The starting design is a 77-residue minibinder that lays two helices against an avidin-family protein from Pseudoalteromonas luteoviolacea.

Target sequence: MIHKVSTLAALFLGATLSFNAAATKTHYCFGKVSNVHLTKNGSVSASFSGIGSTPLSVTNSVVCSLQGGSDGHTSEYCHAMYSALLLGLSTQNTVTMWFKNNESSCPTGDWTSLVSKGLYHFRIVKA

Starting binder: NNSENMTPEERARKKKILELARQALIILQRLIAFVEAEVPRKGPEADDAEENAELLVLQRANAQMFKDTIAELEAQL

Backbone model:
Amino acid sequence: MIHKVSTLAALFLGATLSFNAAATKTHYCFGKVSNVHLTKNGSVSASFSGIGSTPLSVTNSVVCSLQGGSDGHTSEYCHAMYSALLLGLSTQNTVTMWFKNNESSCPTGDWTSLVSKGLYHFRIVKA
Amino acid sequence: NNSENMTPEERARKKKILELARQALIILQRLIAFVEAEVPRKGPEADDAEENAELLVLQRANAQMFKDTIAELEAQL
């Protein structure tokens, strides 16, 4: 009565390893803009007070460059984001940002790069 | 009981928001137009095709929200 227990164990082990090795996660992160910075080199940075269950809580963190950058963050995209962040600051409407990375949660901390965290979409949501 | 009337400070703040919303809409529409031109140029097998389709859906909805905000403020001011 010994069935293919070893075959089952091998498939189970392989499945668990594949899940852990392949995960890239999409995070939908929510916050209100507390400040926006523009530096002389065209770098746009912002701070967010995170809200809800998936908070975006970063300070003085780079969001894009008005000169454009790598990874599809064009100058056109950055101009749109900069103007939207100024509107978000003035209205205090919720800003949503999308990230693709291997981390377990939304970005936190000071002086980080949201670009390096895989930021790829943004939205302003009327409260 | 005239709490519905705006103070001068509140009116100034709403005028600033209206100006920012008008500028943000113009710039957002330029981004949308830029991406709309890139989609056919790159073709359906481009590495970023799905992200560009998502961007267009999101930013068209965002642009509609900006239009609604502008209309609401124009009616108040």
């Amino acid at each position: 009565m010994i069935h293919k227990v070893s075959t089952l164990a091998a498939l189970f082990l392989g499945a668990t390893l594949s899940f852990n090795a392949a995960a890239t996660k999409t995070h939908y992160c929510f916050g209100k803009v507390s400040n926006v910075h523009l530096t002389k080199n065209g770098s746009v940075s912002a701070s967010f007070s995170g809200i809800g269950s998936t908070p975006l809580s970063v300070t003085n963190s780079v969001v894009c460059s008005l000169q454009g950058g790598s990874d599809g963050h064009t100058s056109e995209y950055c101009h749109a984001m900069y103007s939207a962040l100024l509107l978000g600051l003035s209205t205090q409407n919720t800003v949503t940002m999308w990230f693709k990375n291997n981390e377990s949660s939304c970005p936190t901390g000071d002086w980080t790069s949201l670009v390096s965290k895989g930021l790829y979409h943004f939205r302003i949501v009327k409260a | 009981n005239n709490s519905e009337n705006m103070t001068p400070e509140e009116r100034a703040r709403k005028k600033k928001i209206l100006e920012l919303a008008r500028q943000a809409l113009i710039i957002l529409q330029r981004l949308i137009a830029f991406v709309e031109a890139e989609v056919p140029r790159k073709g359906p097998e481009a590495d970023d095709a799905e992200e560009n389709a998502e961007l267009l859906v999101l930013q068209r909805a965002n642009a509609q929200m900006f239009k609604d905000t502008i209309a609401e403020l124009e009616a108040q001011l």

Binder helix 1, from I17 to F34, follows a mostly helical stretch of the target between T74 and T91. Helix 2, from E51 to E72, runs along target Y120 to K126, largely a strand, and hydrogen-bonds to its backbone. Every structure here is modelled and every binding outcome is a prediction drawn from it, with nothing measured. Mutations always refer to the binder.

## Round 1

Which direction does predicted affinity move with M65E?

Result: Sharply downward. M65 rests against target I124 and K126, whereas the variant cannot be placed reliably. A charge probably suits this nonpolar contact poorly. The starting design remains the current lead.

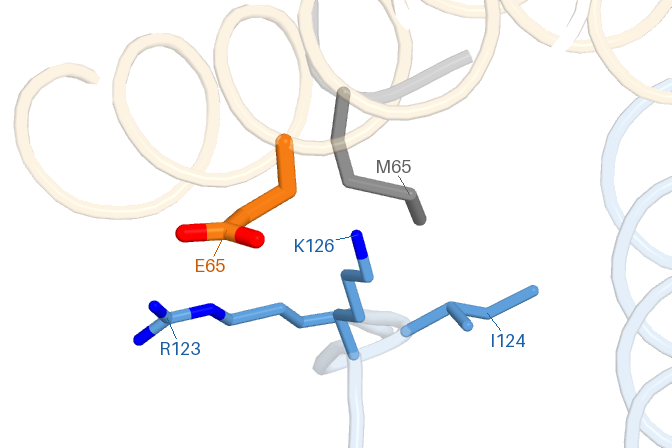
M65E near target R123, I124 and K126, with the old side chain gray, the new one orange and target residues blue. Only one of the repeated predictions is pictured each time, with dashes for its possible hydrogen bonds; the text counts only contacts that most of the models share.

## Round 2

Is the predicted effect of L20F with A24E enhancing, neutral or detrimental?

Result: Strongly detrimental. In helix 1, L20 skims target L86, L87 and S90, and A24 sits against target S83. The variant has no dependable bound model. Crowding is plausible, though neither mutation can be singled out.

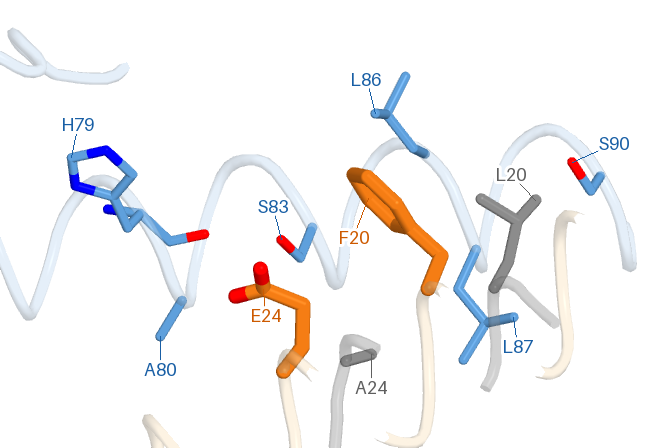
L20F and A24E near target S83, L86, L87 and S90.

## Round 3

What's the verdict on L28V?

Result: Favourable: predicted binding improves greatly, making this the current lead. Both side chains only graze target A80. Elsewhere, L20 settles against target L87 and M65 loses target K126. These small shifts do not readily explain the gain.

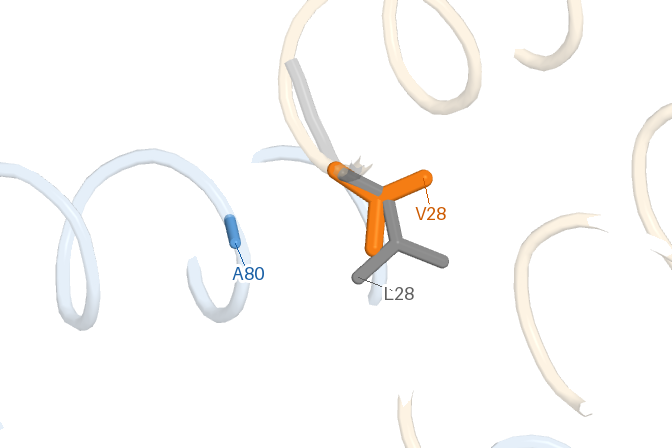
L28V beside target A80.

## Round 4

Would the E54T variant be expected to bind less well than the current lead?

Result: Yes, far less well. Threonine still touches target H121 but loses glutamate's hydrogen bond to it, suggesting that contact alone is not enough here.

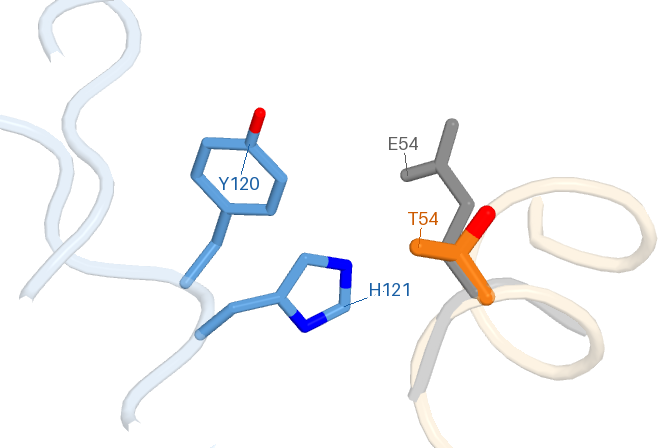
E54T beside target Y120 and H121.

## Round 5

Does the variant with E54Q and E72R lose predicted affinity?

Result: Yes, a great deal. Q54 touches target H121 without the hydrogen bond, and R72 gives up the salt bridge to target K126. Either loss could be responsible, and a new backbone hydrogen bond between E51 and target H121 does not compensate.

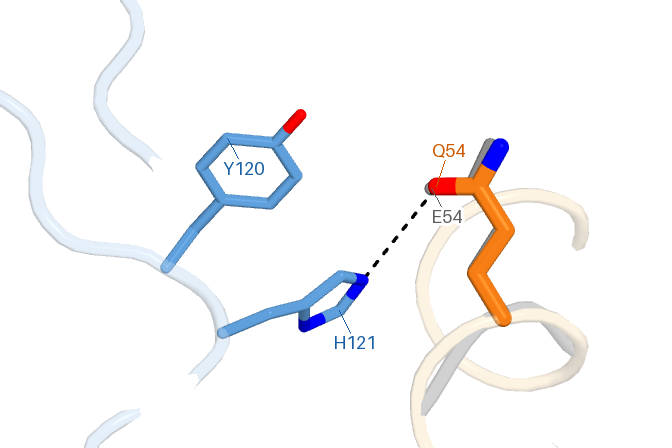
E54Q beside target Y120 and H121.

## Round 6

Which way does computed affinity move with M65L and F66Y?

Result: Upward, and both join the current lead. L65 keeps target I124 and restores contact with target K126, while Y66 meets target L87 as phenylalanine does. R13 also gains a hydrogen bond to the backbone of target S90. Leucine may fit better, but its contribution is not isolated.

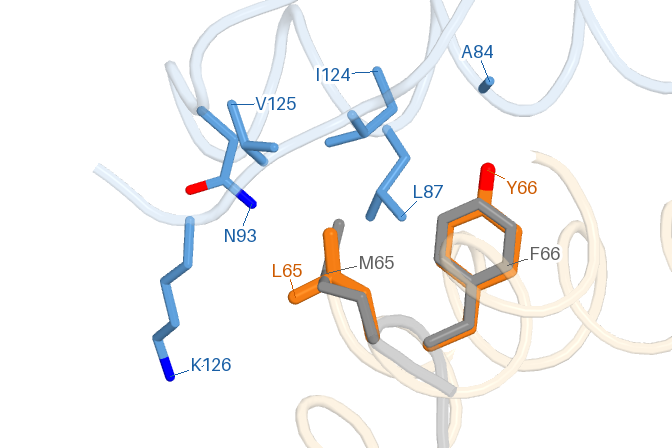
M65L and F66Y near target L87, I124 and K126.

## Round 7

How would you classify the predicted effect of R13W with L55H: enhancing, neutral or detrimental?

Result: Severely detrimental. W13 lies against target S90 without arginine's hydrogen bond. H55 keeps leucine's neighbours, target Y77 and H121. Tryptophan's bulk or histidine's polarity may be costly, but the contacts leave the cause open.

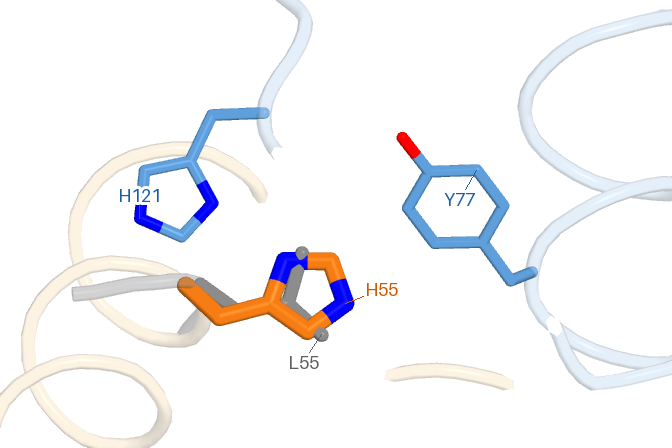
L55H beside target Y77 and H121.

## Round 8

What's the verdict on L55T?

Result: Neutral. Predicted binding is about unchanged, and the current lead keeps leucine. The smaller threonine hardly reaches target Y77 and H121, so close packing here seems dispensable.

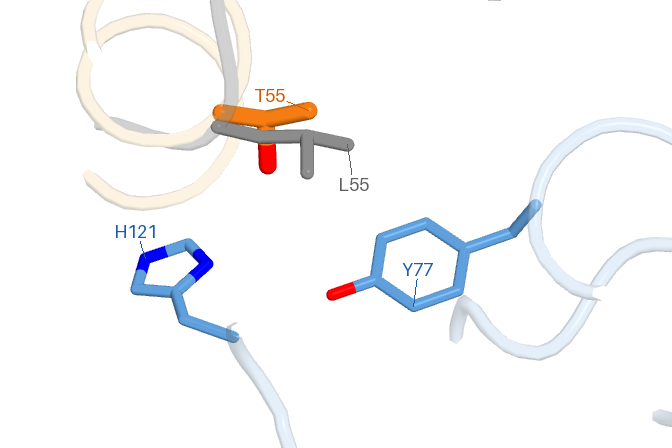
L55T beside target Y77 and H121.

## Round 9

Would the variant with I27D and P40A bind less well than the current lead?

Result: No, it is predicted to bind better, and both mutations carry forward. D27 keeps isoleucine's contacts with target H79 and A80 and adds a hydrogen bond to target S83. Position 40 makes no lasting target contact either way. A polar residue may suit position 27, or removing proline may steady helix 1.

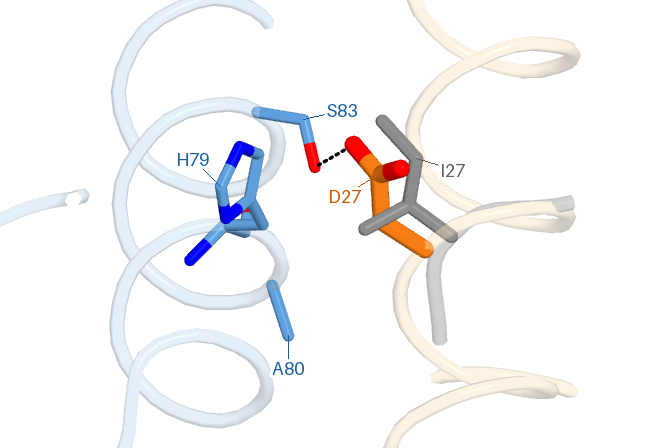
I27D near target H79, A80 and S83.

## Round 10

Does combining D27H and L58D cost predicted affinity?

Result: Yes, it falls. H27 loses the hydrogen bond to target S83, and D58 trades packing against target W98 and H121 for a salt bridge to target R123. The E51 bridge to target K100 and E54's contacts with target H121 also disappear. One new charge pair apparently cannot offset all this.

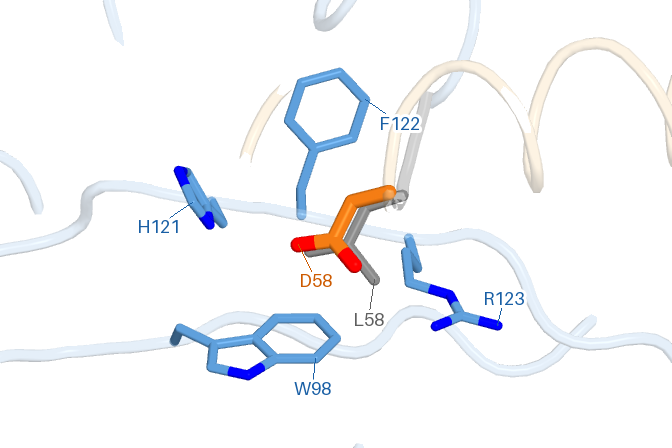
L58D near target W98, H121 and R123.

## Round 11

Which direction does modelled affinity take with D27Q and L31K?

Result: Steeply downward. Q27 lacks the hydrogen bond to target S83. L31 nestles among target E76, Y77 and A80, whereas K31 only brushes that tyrosine. F34 loses target T74, and E51 loses target K100 and Y120. A charge at a packed position may unsettle both helices, though it is not tested alone.

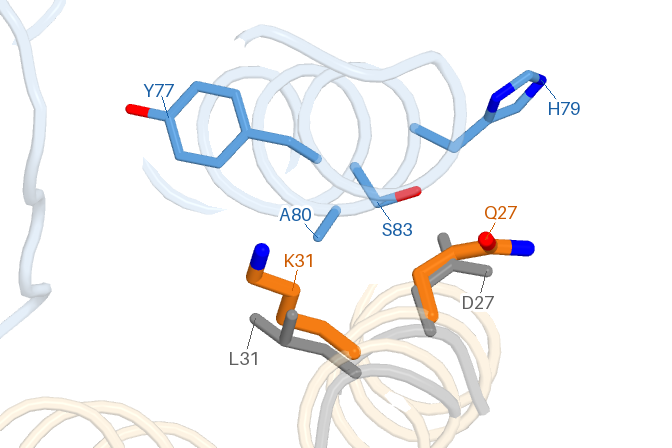
D27Q and L31K near target Y77, H79, A80 and S83, with the old binder overlaid on the new pose.

## Round 12

Is Q59V predicted to be enhancing, neutral or detrimental?

Result: Strongly detrimental. Q59 lies against target F122 and hydrogen-bonds to its backbone. Valine, short and nonpolar, makes no sustained contact, and E54's hydrogen bond to target H121 goes too. Glutamine likely anchors helix 2 to the strand.

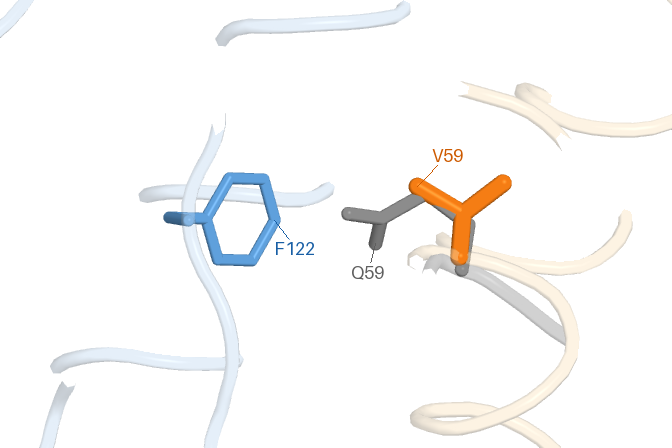
Q59V beside target F122.

## Round 13

What's the verdict on D27K?

Result: Neutral, with predicted binding much the same, so D27 stays. Lysine touches target H79, A80 and S83 without the hydrogen bond. Neither that bond nor the negative charge appears essential.

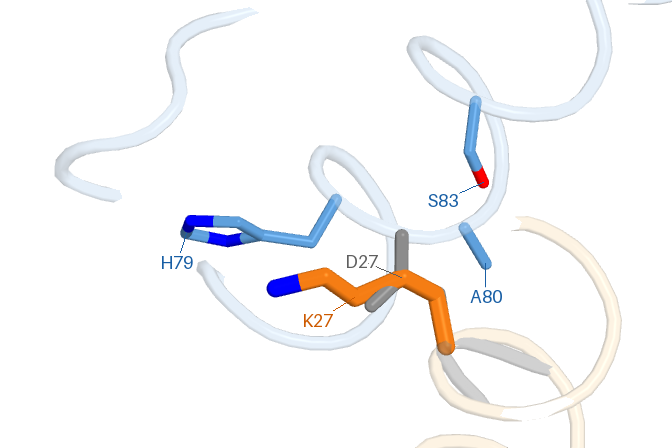
D27K near target H79, A80 and S83.

## Round 14

Would L55T, now alongside D27 and A40, bind less well than the current lead?

Result: No, it is expected to bind about as well. L55 now leans only on target H121, and threonine loosens that contact at no evident cost. Leucine is retained.

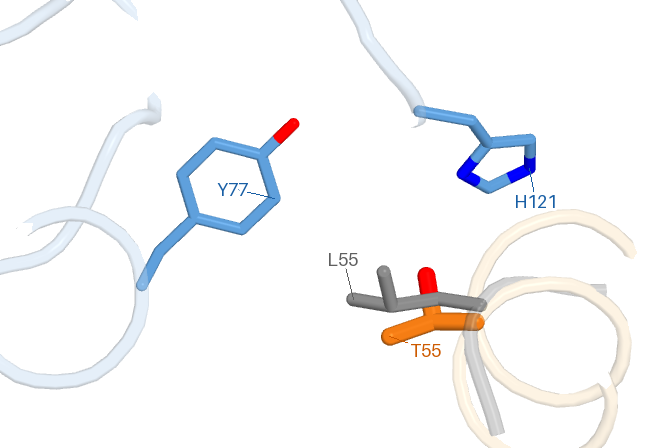
L55T near target Y77 and H121.

## Round 15

Does the variant with N62H and L65W lose affinity?

Result: Yes, predicted affinity drops. H62 preserves the contact with target R123 and the hydrogen bond to the target I124 backbone, and also meets target F122. W65 still touches target I124 and K126. However, I17 loses target S90, and E51 loses target K100 and Y120, so the larger rings may shift the binder.

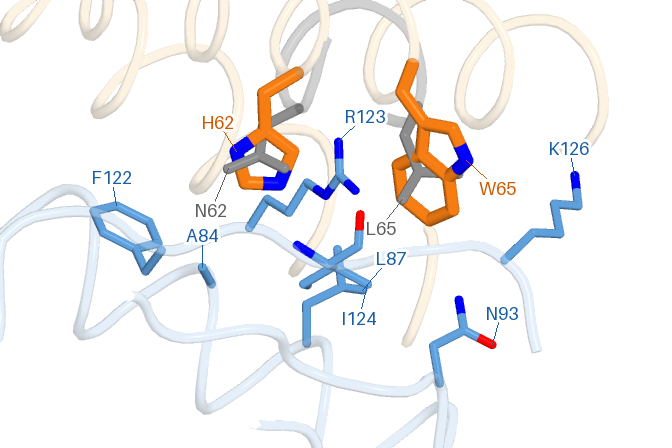
N62H and L65W near target F122, R123, I124 and K126.

## Round 16

Where does predicted affinity move with E51D?

Result: Essentially nowhere, and E51 stays. The shorter aspartate keeps the salt bridge to target K100 but leaves target Y120, suggesting that the ring contact adds little.

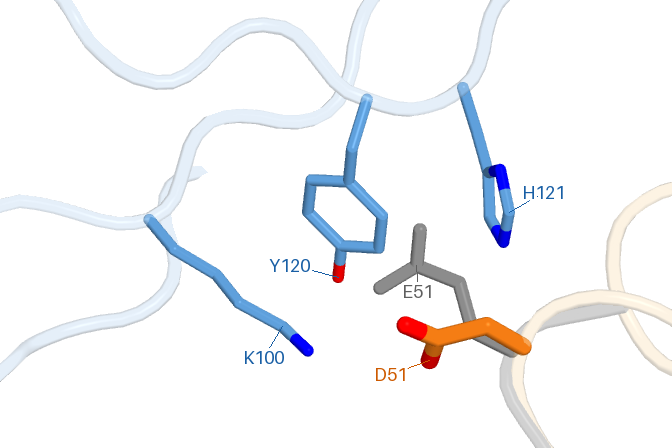
E51D near target K100, Y120 and H121.

## Round 17

Is the computed effect of E54K with N62S enhancing, neutral or detrimental?

Result: Detrimental. K54 loses the hydrogen bond to target H121 and scarcely meets it. S62 only grazes target R123 and I124, probably too short to keep the backbone hydrogen bond. The two losses cannot be weighed separately.

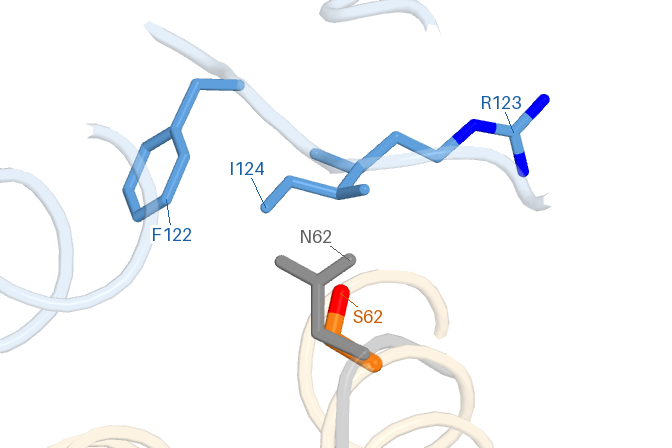
N62S near target F122, R123 and I124.

## What the target wants

The best design overall comes from round 9. It carries I27D, L28V, P40A, M65L and F66Y, has a confidently modelled interface, and is predicted to bind far better than the start.

Final binder: NNSENMTPEERARKKKILELARQALIDVQRLIAFVEAEVARKGPEADDAEENAELLVLQRANAQLYKDTIAELEAQL

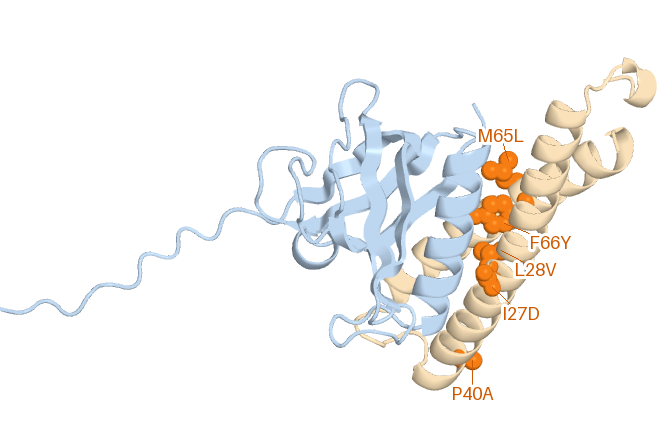
The final complex, with the target pale blue, the binder pale orange and side chains that differ from the start as orange spheres.

On helix 2, the predictions favour polar side chains that can hydrogen-bond to the target strand. The clearest cases are E54 with target H121 and Q59 with the target F122 backbone. N62 with target I124, and E72 with target K126, have support only from paired mutations. Either acid serves at position 51, opposite target K100. Leucine appears to suit positions 58 and 65, while position 55 tolerates threonine.

On helix 1, the favoured design sets nonpolar I17, L20, A21, A24, L31 and F34 against the target. Valine is strongly preferred to leucine at position 28, and position 27 accepts aspartate or lysine.

The predictions argue against glutamate at 65 and against removing the hydrogen bonds at 54 and 59. Less certainly, since these changes come in pairs, they disfavour charges at 24, 31 and 58 and bulky rings at 20, 62 and 65.